The target was toluene monooxygenase from a Rhodocyclaceae bacterium, possibly a single domain of it.

Target sequence: MSAFPFISNFQGDFLLQLVVSDVNANMDEVAESAAYHSVGRRVAPQPGKIVRVRKAGEADFFPRQLKVADSGLKPMDCLEFIFANPE

Starting nanobody, numbered sequentially along the chain: QVQLVESGGGLVQPRGSLRLSCAASGFTFPIYKFSWYRQAPGKEREMVSTIYALSGNINYSDSVKGRFTISRDNAKNTVYLHMNSLKPEDTAVYYCNAKDFSGDPWGQGTQVTVSS

In silico complex, binder last:
Amino acid sequence: MSAFPFISNFQGDFLLQLVVSDVNANMDEVAESAAYHSVGRRVAPQPGKIVRVRKAGEADFFPRQLKVADSGLKPMDCLEFIFANPE
Amino acid sequence: QVQLVESGGGLVQPRGSLRLSCAASGFTFPIYKFSWYRQAPGKEREMVSTIYALSGNINYSDSVKGRFTISRDNAKNTVYLHMNSLKPEDTAVYYCNAKDFSGDPWGQGTQVTVSS
């Protein structure tokens, strides 16, 4: 178990959240961890959508199966979480 | 205590369809991840599909992608596996698995048999 802390900038949330995940988590798992702190709290669920992950300030989303350990992310990086249409 | 009850298994002809159900009850925290696994005789249990509760993200194994669809009914705390275009190699016991903070419960399994 290797903790990976990050700053969650979740679409629709007015608060940034410190979230802890695992370096072995893939981006779907990172998205679920972030959603736990935002969705159903300050952010309404969006049925029919999925949540994609990108580094703050970058345009491209990470592949969903990419692990944190393989992503080049550093602890305390800010990640954006965006509702998107399924593929 | 958390209980998972699978249903919907049976005998079906090739290219047929089945819908499996997994009803969850007795949990203290929301289940954040439901998965379907299957185990054919003489093989290891393998992941079939996963659905996440809050993000809505879904994953399928390559062997079922395009043929199986996982869905979730939050009002009933039930997860479904819609299986289409069934093949003899889909014959297995299908297990529902849920993940929350208290444990990693499994259902009893439901047999799916596709006649060859």
């Amino acid at each position: 178990m290797s903790a990976f802390p990050f700053i969650s900038n979740f679409q629709g949330d007015f608060l940034l959240q410190l979230v802890v995940s695992d370096v072995n988590a893939n981006m779907d798992e990172v998205a679920e961890s972030a959603a736990y702190h935002s969705v159903g709290r300050r952010v309404a669920p969006q049925p029919g959508k999925i949540v994609r992950v990108r580094k703050a300030g970058e345009a491209d989303f990470f592949p969903r199966q990419l692990k944190v350990a393989d992503s080049g992310l550093k602890p305390m990086d800010c990640l954006e979480f965006i509702f998107a249409n399924p593929e | 205590q958390v209980q998972l009850v699978e249903s919907g298994g049976g005998l079906v002809q090739p290219r047929g369809s089945l819908r499996l159900s997994c009803a969850a009850s007795g949990f203290t925290f929301p289940i954040y991840k439901f998965s379907w696994y299957r185990q054919a005789p003489g093989k290891e249990r393998e992941m079939v599909s996963t659905i996440y509760a809050l993000s809505g993200n879904i994953n399928y194994s390559d062997s079922v992608k395009g043929r199986f669809t996982i869905s979730r009914d939050n009002a009933k705390n039930t997860v479904y596996l819609h299986m289409n275009s069934l093949k003899p190699e889909d014959t297995a016991v299908y297990y529902c698995n849920a993940k929350d903070f208290s444990g990693d419960p499994w259902g009893q399994g439901t047999q799916v048999t596709v006649s060859s």

All structures and effects on binding below came from structure prediction and are presumably reasonable estimates, but none was measured.

## Round 1: Y52K/N57S

With Y52K/N57S, the predicted interface was worse than that of the starting design. In the binder's CDR2, Y52 had rested against target D28, E29 and E32, while N57 had hydrogen-bonded to D28 and the backbone of V51. The variant could not be placed reliably on the target. Lysine might seem suited to three acidic residues, but it lacks tyrosine's flat surface, and serine may have been too short to bridge as asparagine had.

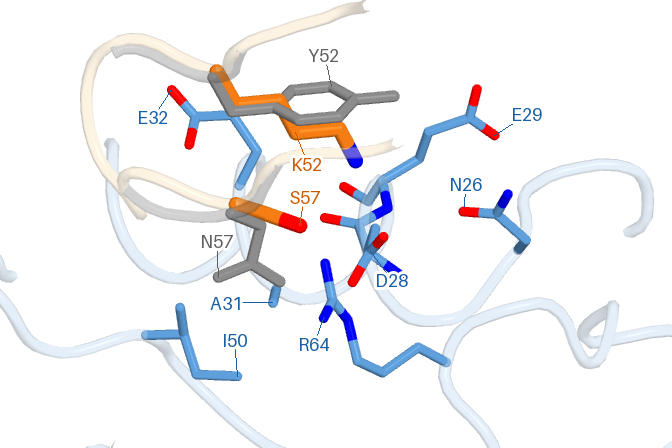
Y52K/N57S overlaid on the earlier pose near target D28, E29 and E32, with old side chains in gray, new ones in orange and target residues in blue. Only one of the repeated predictions is pictured each time, with dashes for its possible hydrogen bonds; the text counts only contacts that most of the models share.

## Round 2: L54F

L54F was expected to strengthen the complex greatly. Like the leucine before it, binder F54 made a backbone hydrogen bond to target E32 and lay against E32, A35 and Y36. Since the partners were the same, the gain probably came from a larger, aromatic side chain covering this patch of helix more fully. The variant became the working design.

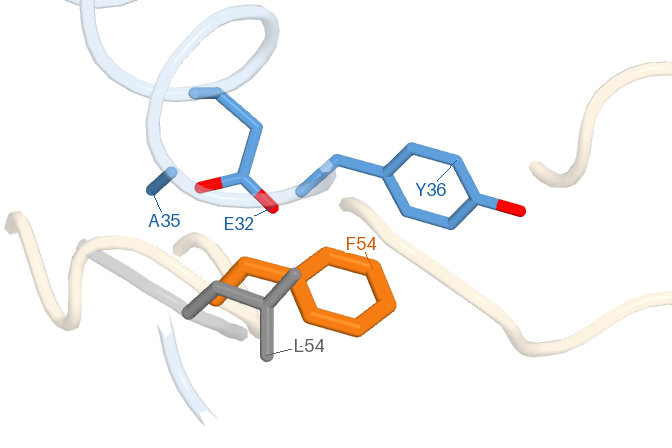
L54F beside target E32, A35 and Y36.

## Round 3: A53G/N57D

A53G/N57D sharply weakened predicted binding, and no trustworthy pose emerged. Binder A53 had made a backbone hydrogen bond to target E32. Binder N57 had packed on target I50 and hydrogen-bonded to D28 and the V51 backbone. Aspartate would put a negative charge beside D28 and remove a hydrogen-bond donor, while glycine could loosen the loop. Either might have been responsible.

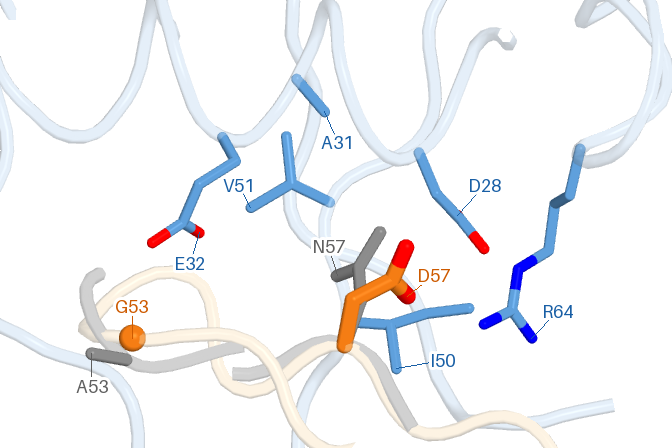
A53G/N57D overlaid on the earlier pose near target D28, E32, I50 and V51.

## Round 4: Y32F/F54L

Introduced into the working design, Y32F/F54L loosened modelled binding considerably. Binder position 32, in CDR1, only grazed target E32 with either ring, and L54 kept the same partners as F54. The contacts therefore did not explain the drop. Because F54L reversed the large gain of round 2, it was the likelier cause.

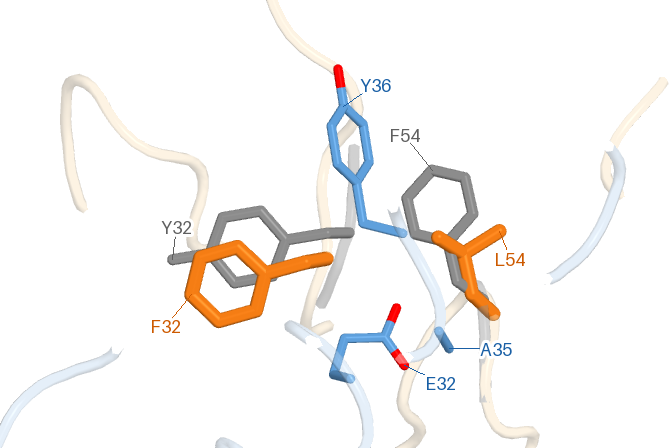
Y32F/F54L with target E32, A35 and Y36.

## Round 5: Y52W/I58S

For Y52W/I58S, the computed interface was poorer than that of the working design. Binder W52 still lay against target E29 and E32 but no longer against D28, and the salt bridge from binder K33 to target E29 disappeared. Binder S58 kept the backbone hydrogen bond that I58 had made to target R64. The bulkier indole may have fitted the acidic patch less well, though the two substitutions were not separated.

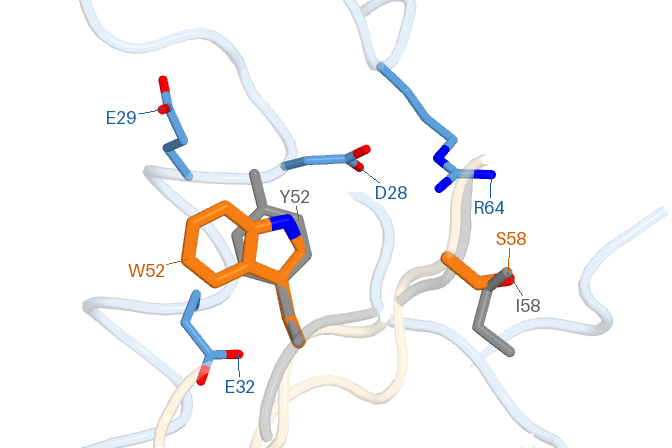
Y52W/I58S with target D28, E29, E32 and R64.

## Round 6: Y52I

Y52I was expected to leave the complex much weaker. Binder Y52 had spanned target D28, E29 and E32, whereas the isoleucine variant had no dependable placement. This single substitution showed how much the prediction relied on the tyrosine. A short, branched, wholly nonpolar side chain presumably could neither cover the same surface nor offer a polar group to the carboxylates.

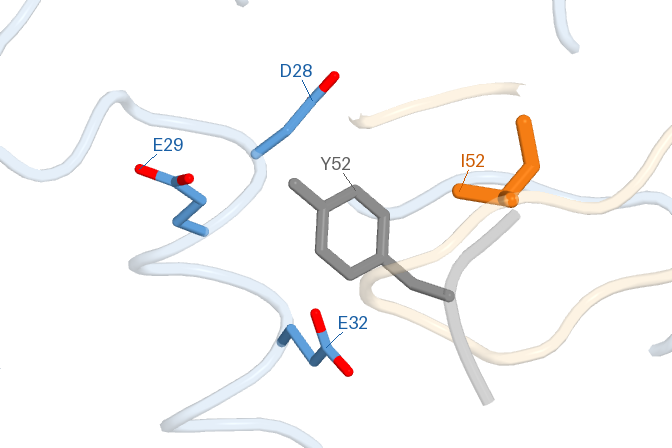
Y52I beside target D28, E29 and E32.

## Round 7: Y32R/S55K

Y32R/S55K severely reduced predicted binding and left the pose uncertain. Binder Y32 had made only a glancing contact with target E32. Binder S55 had been more closely engaged, hydrogen-bonding to E32 through both backbone and side chain and packing on target V51. Two added positive charges did not help despite the acidic surface, perhaps because lysine was too long for the space that serine occupied.

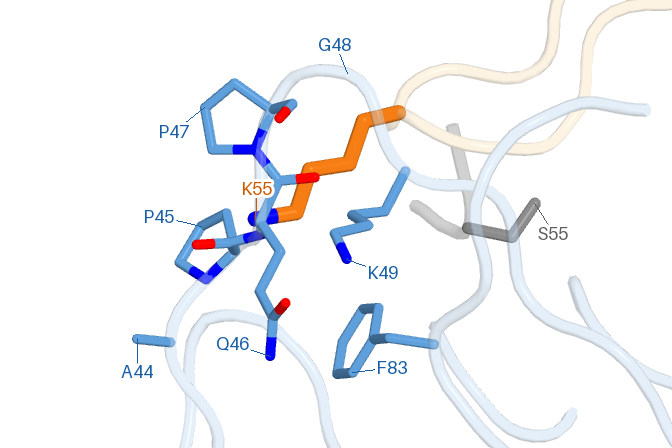
S55K overlaid on the earlier pose, with target Q46, P47, G48 and K49.

## Round 8: Y52N/N57Y

Built into the working design, Y52N/N57Y made modelled binding far looser, with no convincing pose. The swap removed the ring that binder position 52 had laid over target D28, E29 and E32, along with the amide at position 57 that had linked D28 to the V51 backbone. The loop's composition was unchanged, which suggested that each side chain was useful only in its own place.

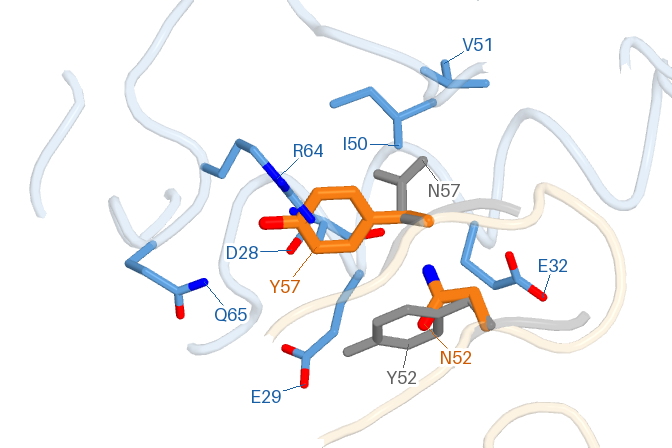
Y52N/N57Y overlaid on the earlier pose near target D28, E29, E32 and V51.

## Round 9: N57Y

With N57Y alone, the predicted interface was far inferior to that of the working design. Even with binder Y52 retained, the variant found no reliable position. Binder N57 had fitted against target I50 while hydrogen-bonding to D28 and the V51 backbone. A large ring probably could not reproduce the bridge made by that compact amide.

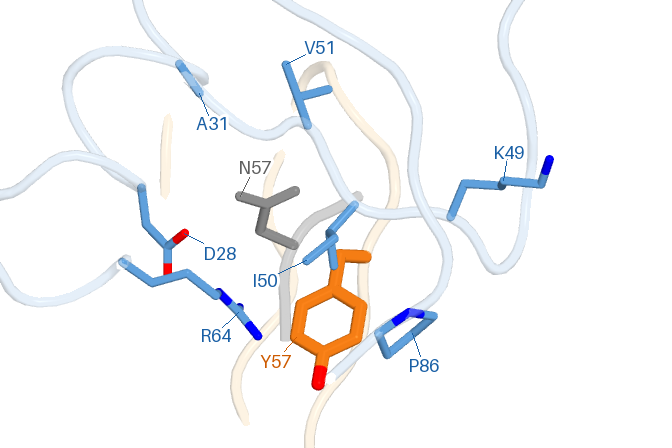
N57Y among target D28, I50, V51 and R64.

## Round 10: A53Y

A53Y was expected to weaken the complex. Binder Y53 preserved the backbone hydrogen bond to target E32 but gained no side-chain contact with the target. Elsewhere, F101 in the binder's CDR3 lost its packing on target Y36. The long aromatic side chain may have disturbed neighbouring binder residues, so that the cost appeared away from the substitution.

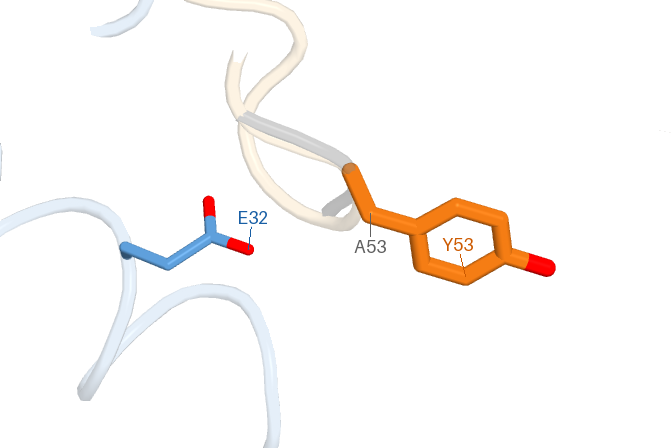
A53Y beside target E32.

## Round 11: Y52K/S55N

Y52K/S55N weakened computed binding drastically, and the complex could not be modelled with confidence. Binder Y52 had covered target D28, E29 and E32, and binder S55 had sat between E32 and V51. As in round 1, lysine at position 52 was part of a poorer design. Asparagine may also have crowded position 55, but its share could not be determined.

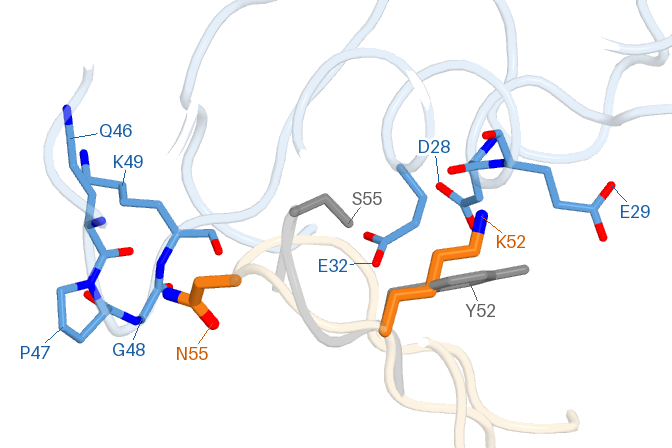
Y52K/S55N overlaid on the earlier pose, with target D28, E29, E32 and K49.

## Round 12: F54R/I58M

In the working design, F54R/I58M greatly loosened predicted binding and gave no settled pose. Binder F54 had covered target E32, A35 and Y36, while I58 had engaged target R64 through its backbone, a bond that methionine could in principle also make. Suspicion thus fell mainly on arginine, whose flexible, charged side chain seemed a poor match for A35 and Y36.

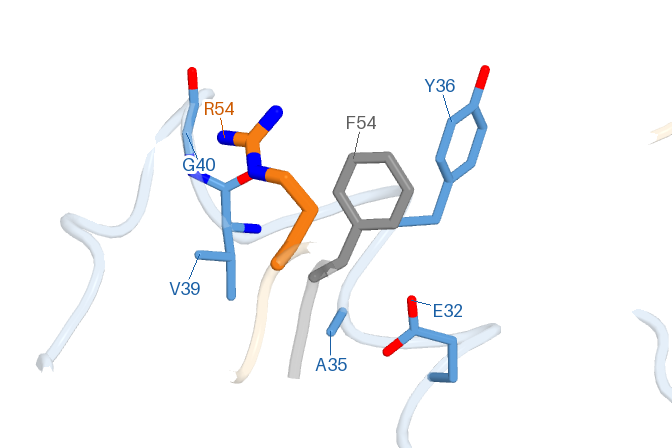
F54R overlaid on the earlier pose near target E32, A35, Y36 and V39.

## Round 13: N57Y/I58E

The modelled interface for N57Y/I58E was much worse than that of the working design. With no reliable placement, neither binder N57's bonds to target D28 and V51 nor binder I58's backbone bond to target R64 had a clear counterpart. Glutamate could conceivably pair with R64, but it did not rescue N57Y, which had already caused a large loss alone.

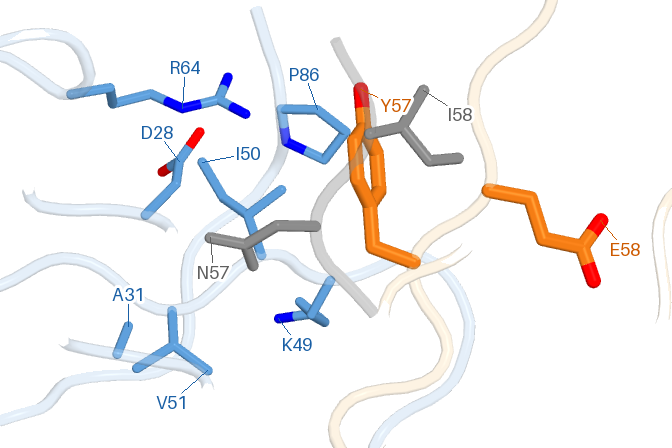
N57Y/I58E among target D28, I50, V51 and R64.

## Round 14: A53I/S55A

A53I/S55A was expected to strengthen the complex. Both binder positions kept their backbone hydrogen bonds to target E32. Binder A55 gave up serine's side-chain bond to E32 but packed on target A31 as well as V51. In addition, binder Y32 settled against target E32, and binder Y52 gained a hydrogen bond to E29.

A methyl group plausibly suited the small nonpolar space at A31 and V51, and the branched isoleucine may have steadied the loop. Neither was tested alone, and both were carried into the new working design.

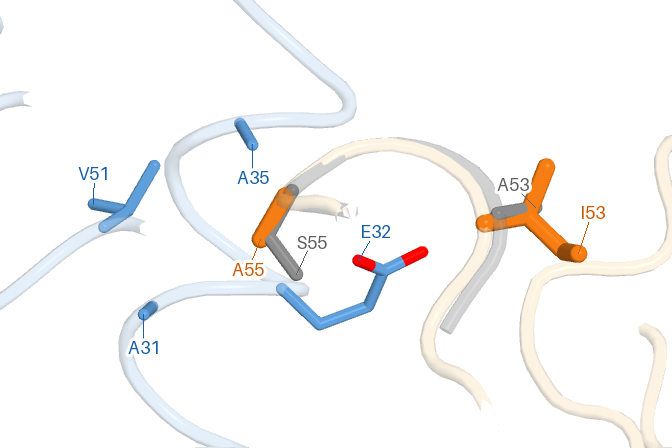
A53I/S55A with target A31, E32, A35 and V51.

## Round 15: Y32L/Y52G

Y32L/Y52G strongly impaired predicted binding. Binder L32 packed on target Y36, whereas Y32 had packed on E32. Binder G52 scarcely reached target E32, losing the tyrosine's packing across D28, E29 and E32 and its hydrogen bond to E29, and the nanobody shifted on the target. Given round 6, removal of the ring at position 52 was the more probable cause.

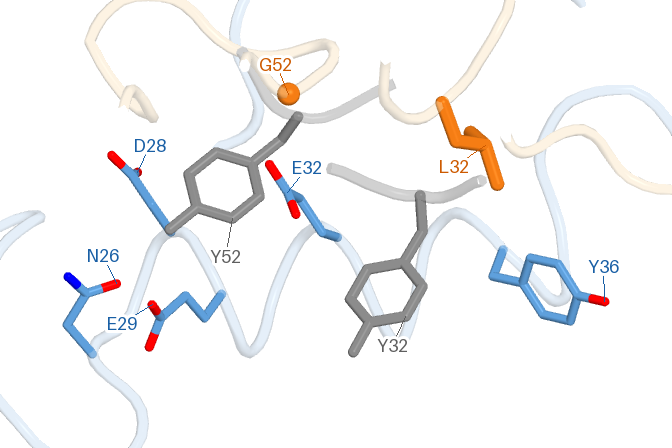
Y32L/Y52G with target D28, E29, E32 and Y36.

## Round 16: Y32L/D104N

Added to the working design, Y32L/D104N tightened modelled binding. Binder L32 again lay against target Y36 instead of E32. Binder position 104, in CDR3, made no consistent contact with the target before or after. Binder N59 gained a hydrogen bond to target D28, while binder Y52 lost its bond to E29.

Leucine may have added useful nonpolar cover to Y36, and removing a negative charge may have eased repulsion from the acidic surface, but neither effect was isolated. The result did point to Y52G as the problem in round 15. Both substitutions entered the working design.

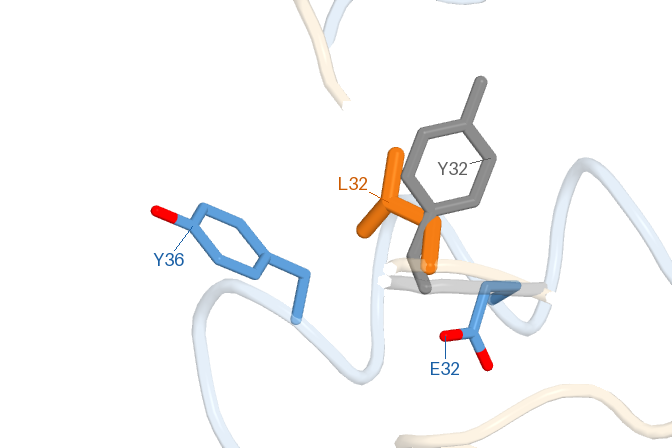
Y32L with target E32 and Y36.

## Round 17: A55G

With A55G, the computed interface fell far below that of the working design, and the pose became uncertain. Binder A55 had packed on target A31 and V51 and made a backbone hydrogen bond to E32. Glycine removed the side-chain carbon that both alanine and serine had supplied, probably leaving a gap and making the loop more flexible.

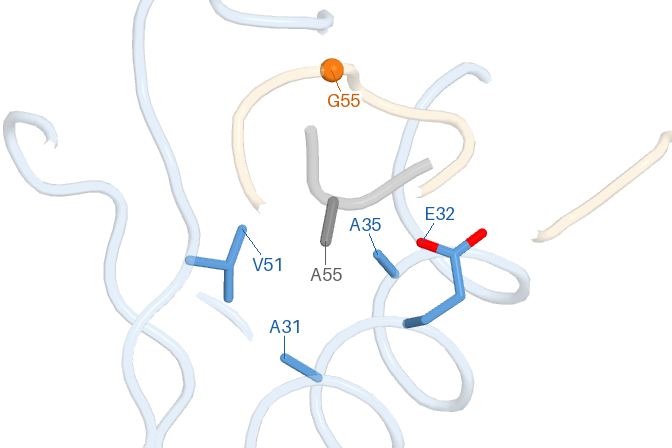
A55G overlaid on the earlier pose near target A31, E32 and V51.

## Round 18: Y52E/G56D

Y52E/G56D was expected to weaken the complex substantially, and no credible pose was found. Binder Y52 had rested on target D28, E29 and E32, while G56 had lightly brushed target E32, K49 and I50. The substitutions brought two carboxylates toward an already acidic patch, so repulsion was a plausible addition to the loss of the ring. The working design remained that of round 16.

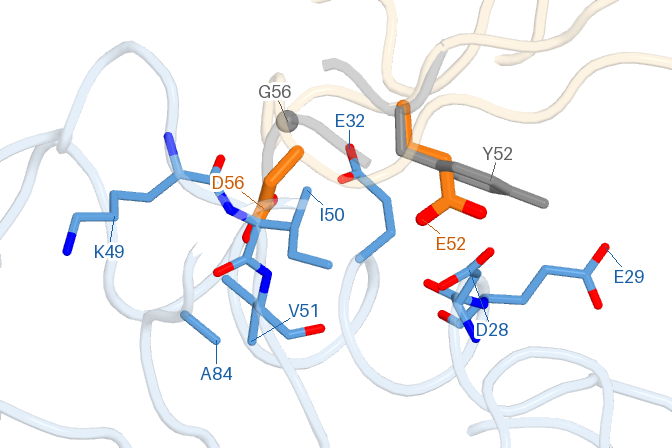
Y52E/G56D overlaid on the earlier pose near target D28, E29, E32 and K49.

## The final design and the target's preferences

The best design carried Y32L/A53I/L54F/S55A/D104N. It was predicted to bind far better than the starting nanobody, with a confidently modelled interface.

Final sequence: QVQLVESGGGLVQPRGSLRLSCAASGFTFPILKFSWYRQAPGKEREMVSTIYIFAGNINYSDSVKGRFTISRDNAKNTVYLHMNSLKPEDTAVYYCNAKDFSGNPWGQGTQVTVSS

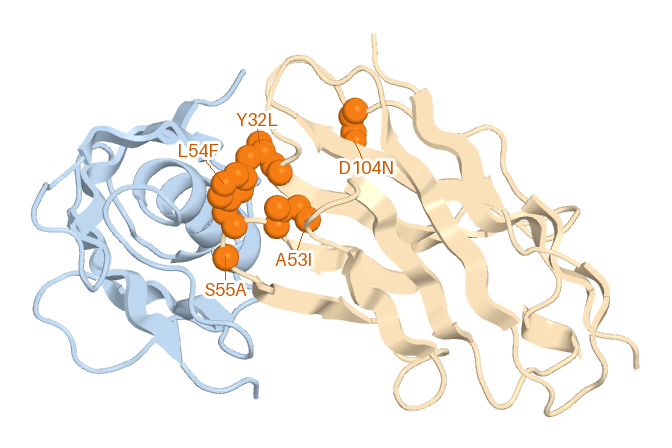
The whole final complex, with the target in pale blue, the binder in pale orange and side chains that differ from the start as orange spheres.

The predictions favored an interface carried by CDR2, set against the target helix from D28 to Y36. Binder positions 53 to 55 held target E32 through backbone hydrogen bonds. Position 54 did best with phenylalanine over A35 and Y36, the clearest single gain. Position 55 suited a small side chain, with alanine reaching A31 and V51, and isoleucine at 53 accompanied it in the best design.

At the acidic patch, the predictions favored tyrosine at binder position 52 and asparagine at 57, which bridged target D28 and the V51 backbone. Every variant that replaced either fared worse. Support came from binder K33 pairing with target E29, the I58 backbone bonding to R64, and N59 bonding to D28 and Q65. Binder P30, L32 and F101 joined F54 in surrounding target Y36 with nonpolar surface.

The clearest things to avoid were loss of the tyrosine at binder position 52, a bulky ring at 53 or 57, and glycine at 55. Every variant that added a charge of either sign to CDR2 also did worse, although each carried a second substitution. Despite the target's acidic surface, the predictions favored close-fitting neutral side chains in this loop.